Client: The target is an Aeromonas protein containing a TetR family transcriptional regulator C-terminal domain, and the binder is a nanobody.

Target sequence: MTEAIHWAGAQASEQLQRCLQADAWQGLGLFVSHWRERLTQSHFCAGCPIVAAAIEAQHEEDGEPIKEAVAQVFGHWQQLIADHLMAQGQADASARACALGIIASIEGAIVLCRAHQSSEPLDAVLACLPRLMGTAE

Starting nanobody: QVQLVESGGGLVRPGGSLRLSCAASGSTDGIFSMGWYRQAPGKQRELVARIYNDGSTLYADSVKGRFTISRDNAKNAVYLQMNSLKPEDTAVYYCNAREIGFEEIDYWGQGTQVTVSS

Where is the site?

Consultant: It is a helical surface that includes target H76, Q79, L80, D83, H84 and A87. None of these binders has been made or tested, so all structures and binding effects are predictions. Numbering runs sequentially along each chain, without an antibody scheme. Each variant builds on the template, the best design so far.

Client: Is the R98Y variant a poorer binder than the starting design?

Consultant: No, it is predicted to be a better one, and it becomes the template. In CDR3, R98 lies against target Q79 and forms a salt bridge with D83, but sits near the target's positive R96. Tyrosine keeps the Q79 packing and adds a hydrogen bond there. That bond and the relief of repulsion probably outweigh the lost salt bridge.

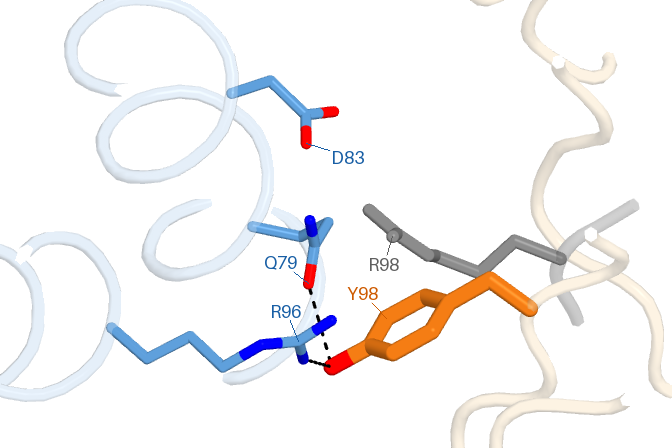
R98Y beside target Q79, D83 and R96, with the old side chain gray, the new one orange and target residues blue. The close-ups each come from a single predicted structure, whose polar contacts are dashed; the text counts only contacts that most of the models share.

Client: Is F102L likely to make the binder stickier?

Consultant: No, predicted binding is about unchanged, so F102 stays. This CDR3 ring rests on target E64, K67 and E68, while leucine reaches only E68. A smaller hydrophobic group apparently suffices.

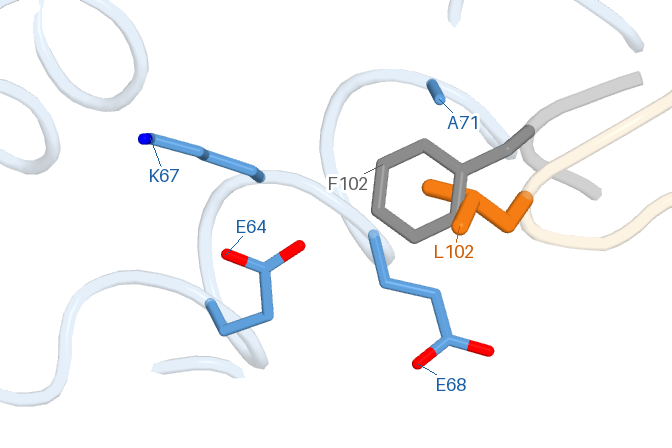
F102L with target E64, K67, E68 and A71.

Client: What consequence does Y52L have for binding?

Consultant: Predicted binding becomes much weaker. In CDR2, Y52 lies against target L80 and hydrogen-bonds to D83. With leucine the binder cannot be placed reliably, so I can only infer that the ring, its hydroxyl or both are needed.

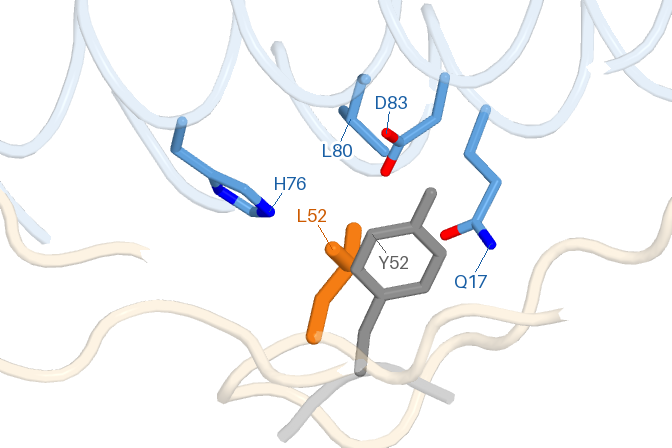
Y52L with target Q17, H76, L80 and D83.

Client: How do you evaluate the effect of L58Y on affinity?

Consultant: Computed affinity decreases sharply. L58, also in CDR2, fits against target D83, H84 and A87. The variant has no dependable bound arrangement, perhaps because a rigid ring suits this spot poorly.

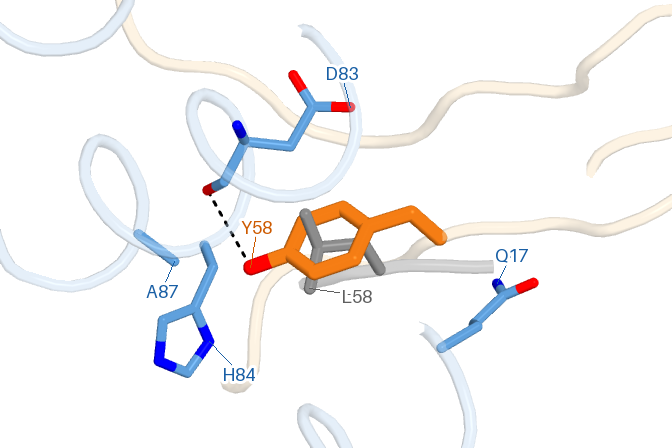
L58Y with target Q17, D83, H84 and A87.

Client: Does the D54Q variant lose affinity?

Consultant: No, predicted affinity is preserved, and the template stands. D54 in CDR2 only grazes target Q17, and glutamine makes no lasting contact, so there seems little to lose.

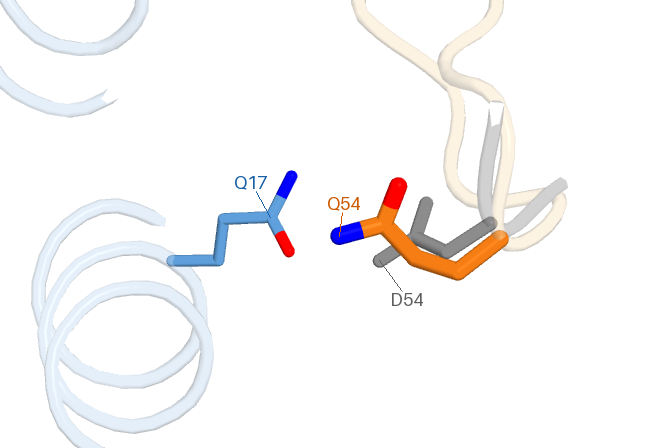
D54Q with target Q17.

Client: Is the D54E variant a poorer binder than the template?

Consultant: No, it is modelled as equivalent and is not kept. The longer glutamate hydrogen-bonds to target Q17, but such a bond may do little more than replace one with water.

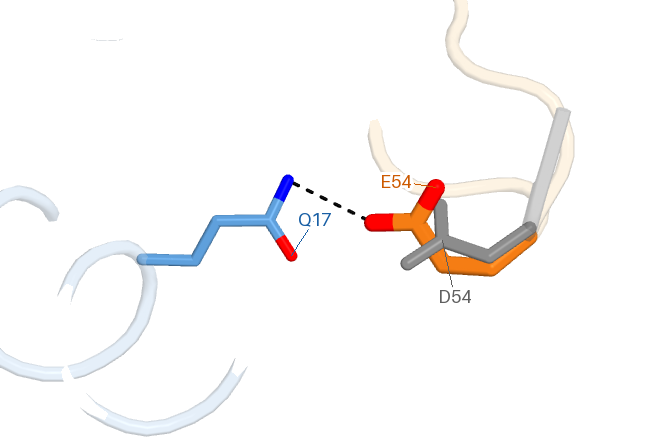
D54E with target Q17.

Client: Is G101W likely to make the binder stickier?

Consultant: No, it is predicted to be less sticky. G101 in CDR3 brushes target A71 and Q72, whereas tryptophan settles against target H6 and the binder shifts. Framework Y37 gains contacts with target D83 and M86, and framework R45 forms a salt bridge with target D92. However, binder Y52 loses its bond to D83, and binder F32 and I100 lose some packing, apparently a poor trade.

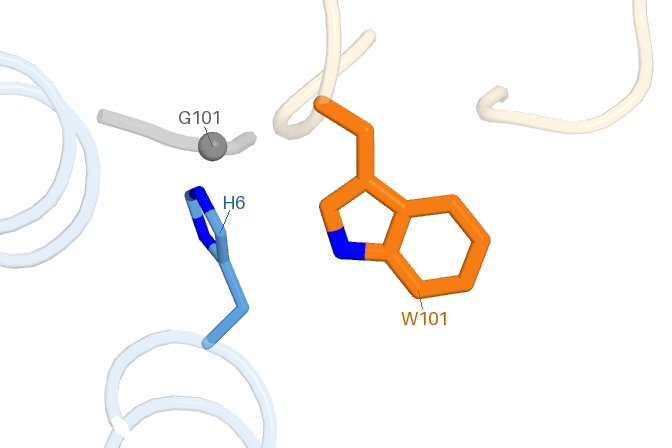
G101W with target H6, the old binder laid onto the new pose.

Client: What does R50H do to binding?

Consultant: Binding is expected to become far weaker. R50 in CDR2 forms a salt bridge with target D83. The variant has no trustworthy placement, but a shorter, mostly neutral histidine is unlikely to replace that pairing.

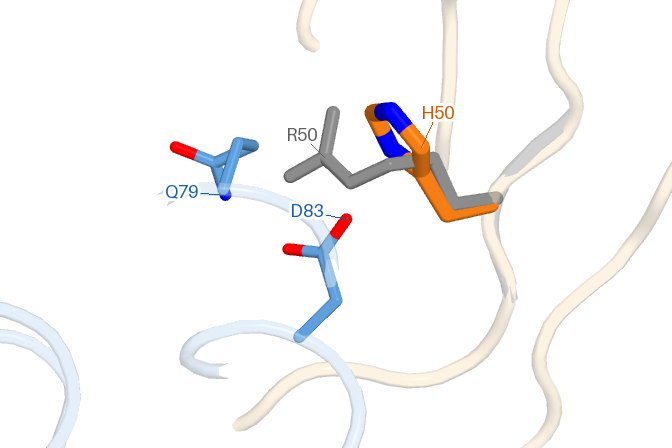
R50H laid onto the earlier design's pose, with target Q79 and D83.

Client: Evaluate the effect of D54S on affinity.

Consultant: There is no discernible predicted effect, so D54 remains. Serine gives up the faint touch on target Q17, while binder Y37 picks up packing against target M86. Position 54 seems indifferent among the polar residues tried.

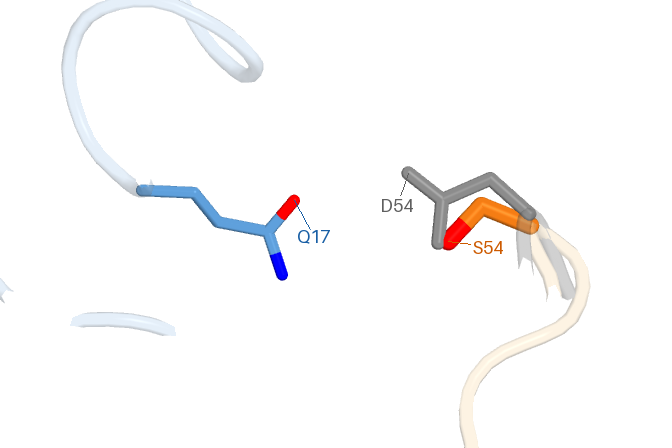
D54S with target Q17.

Client: Does the R50W variant lose affinity?

Consultant: Yes, the predicted loss is large, and how the binder would sit is uncertain. Tryptophan offers bulk but no charge for target D83. Together with histidine, it suggests that the arginine's salt bridge matters.

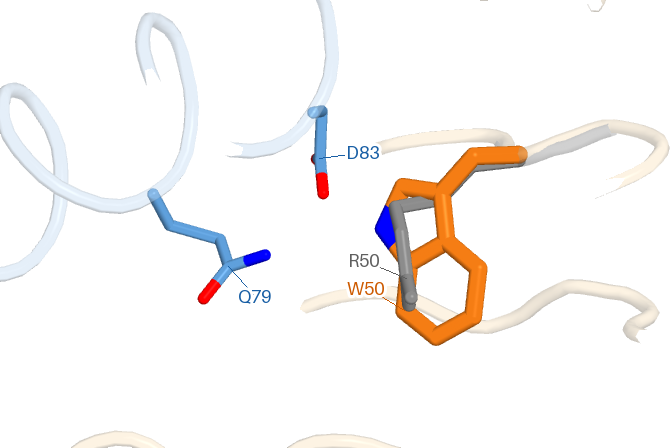
R50W laid onto the earlier design's pose, with target Q79 and D83.

Client: Is the G101M variant a poorer binder than the template?

Consultant: Yes, it is predicted to be poorer. Methionine merely skims target A71, much as glycine does, so the contacts don't explain the drop. Since tryptophan also hurts, the loop may need glycine's small size or backbone freedom.

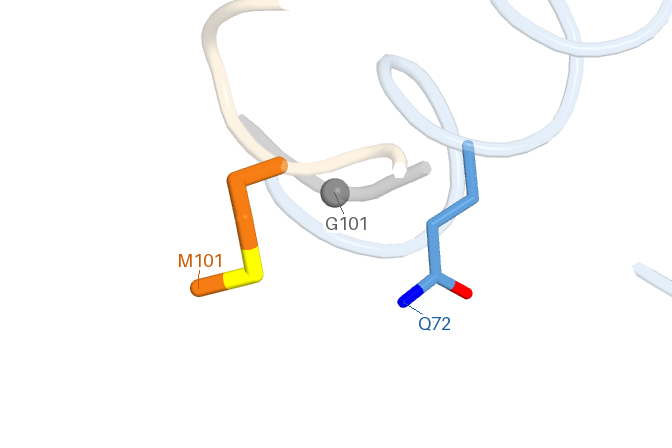
G101M with target Q72.

Client: Is F32D likely to make the binder stickier?

Consultant: Yes, it is predicted to be stickier, and the template becomes F32D/R98Y. In CDR1, F32 leans on target H76 and Q79. Aspartate gives up Q79 but stays against H76 and hydrogen-bonds to it. A small polar group may suit these polar neighbours better than a phenyl ring.

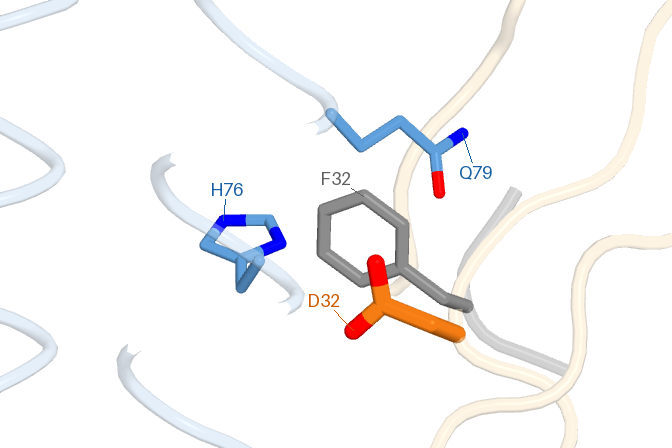
F32D with target H76 and Q79.

Client: What consequence does Y52L have on this template?

Consultant: Modelled binding again becomes much weaker, with no reliable placement. The change in CDR1 evidently does not make up for removing tyrosine's contacts with target L80 and D83.

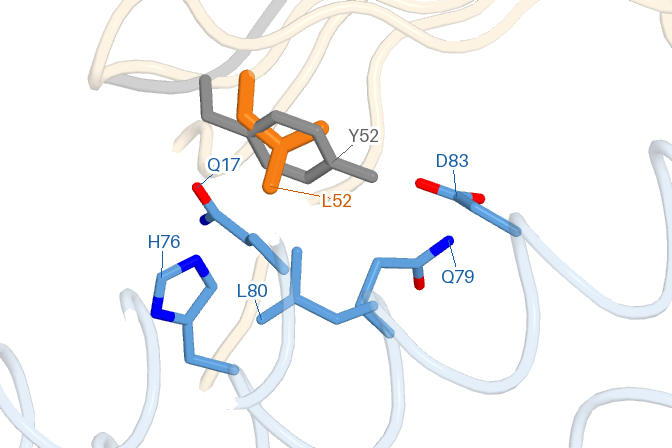
Y52L with target Q17, H76, Q79, L80 and D83.

Client: How does D32S affect affinity?

Consultant: Computed affinity shows no discernible change, and D32 stays. Serine lacks the bond to target H76 and only brushes Q79. The earlier gain may therefore owe more to replacing phenylalanine with something small and polar than to that particular bond.

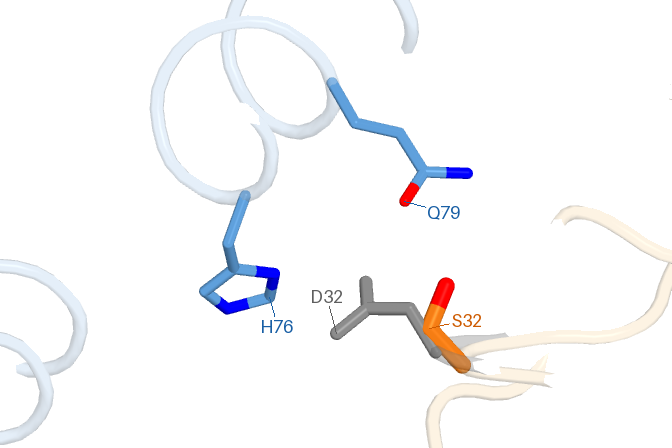
D32S with target H76 and Q79.

Client: Does the E104T variant lose affinity?

Consultant: No, it gains predicted affinity, and the mutation joins the template. E104 in CDR3 pairs with target R96 in the starting design, but by this stage only grazes G75 and Q78. Threonine likewise makes only glancing contact, with target Q79 and R96, so the benefit is probably indirect. Binder Y98 now packs against target D83 and hydrogen-bonds to it, framework L47 meets target A87, and binder R50 is no longer close to the like-charged target R96.

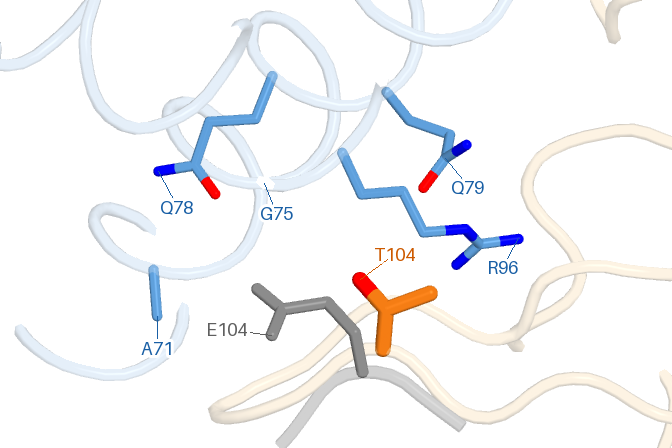
E104T with target A71, G75, Q78, Q79 and R96.

Client: Is the E103K variant a poorer binder than the template?

Consultant: No, it is predicted to be equivalent and is not adopted. Neither side chain at this CDR3 position holds a contact with the target, which may be why reversing the charge matters so little.

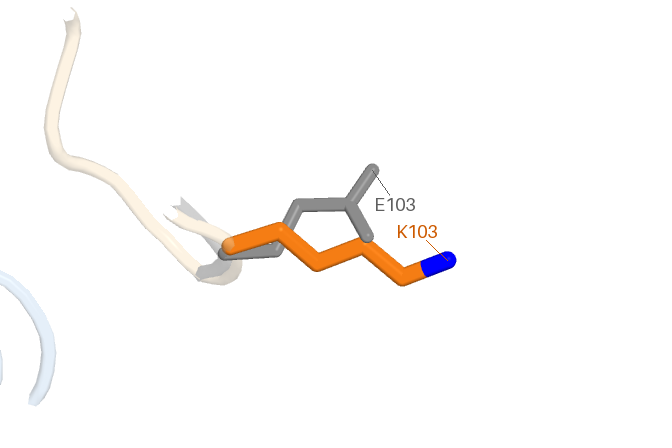
E103K, with no target residue near enough to draw.

Client: Is L58Y likely to make this template stickier?

Consultant: No, it is expected to be far less sticky. Tyrosine keeps target H84 and A87 but loses D83. Binder Y52 gains packing against target H76, and the backbone of binder T57 bonds to target Q17. Yet framework Y37 and L47 both leave target M86, and L47 also leaves A87. The larger ring may lever the framework off the helix.

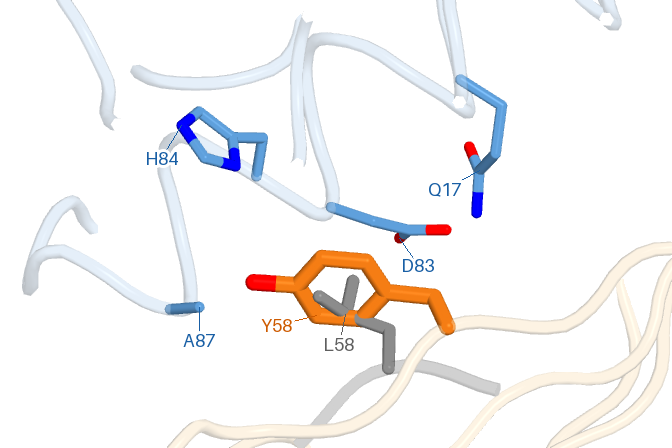
L58Y with target Q17, D83, H84 and A87.

Client: What consequence does F102D have for binding?

Consultant: Predicted binding becomes weaker. Phenylalanine here spans target E64, K67, E68 and A71, while aspartate scarcely reaches A71. Since leucine is tolerated, the likely cause is lost hydrophobic packing, perhaps with repulsion from the target's glutamates.

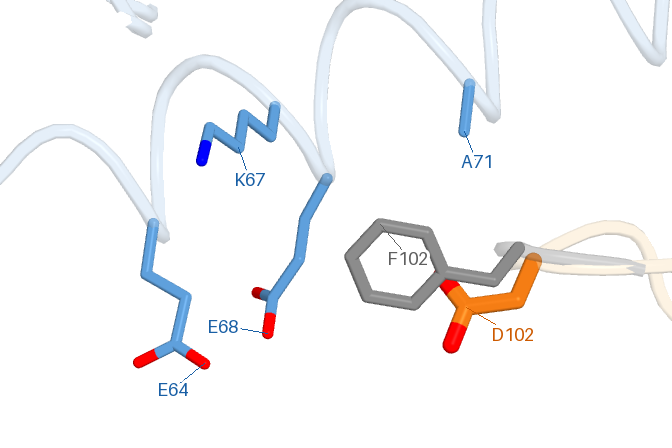
F102D with target E64, K67, E68 and A71.

Client: Which design comes out best?

Consultant: F32D/R98Y/E104T is predicted to bind far better than the start, and its interface is modelled with confidence.

Its sequence is: QVQLVESGGGLVRPGGSLRLSCAASGSTDGIDSMGWYRQAPGKQRELVARIYNDGSTLYADSVKGRFTISRDNAKNAVYLQMNSLKPEDTAVYYCNAYEIGFETIDYWGQGTQVTVSS

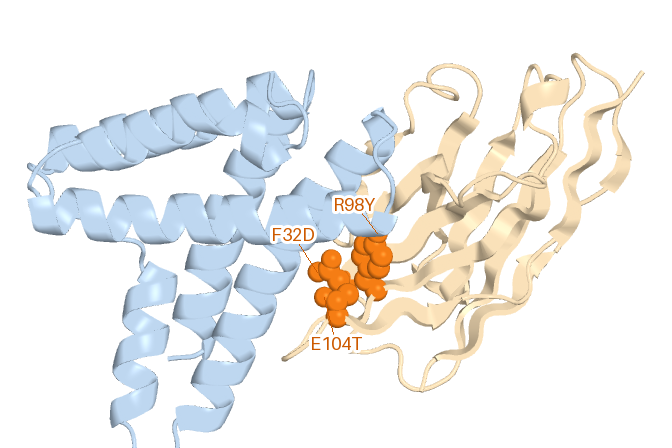
The final complex, with the target pale blue, the binder pale orange and the side chains that differ from the start as orange spheres.

Client: What does this target want from a binder?

Consultant: The predictions favor surrounding target D83 with a salt bridge from binder R50 and hydrogen bonds from Y52 and Y98, which also lie against target L80 and Q79, respectively. Beside them, they favor leucine at binder position 58, with framework Y37 and L47 covering the target's M86 and A87 patch. Elsewhere on the binder, they prefer a small polar residue at 32, glycine at 101, a hydrophobic side chain at 102 and threonine over glutamate at 104. Positions 54 and 103 tolerate the mutations tried.

The predictions argue against giving up arginine at 50 or tyrosine at 52, enlarging 58 to tyrosine, adding bulk at 101, putting an acid at 102, or leaving a positive charge at 98 near target R96.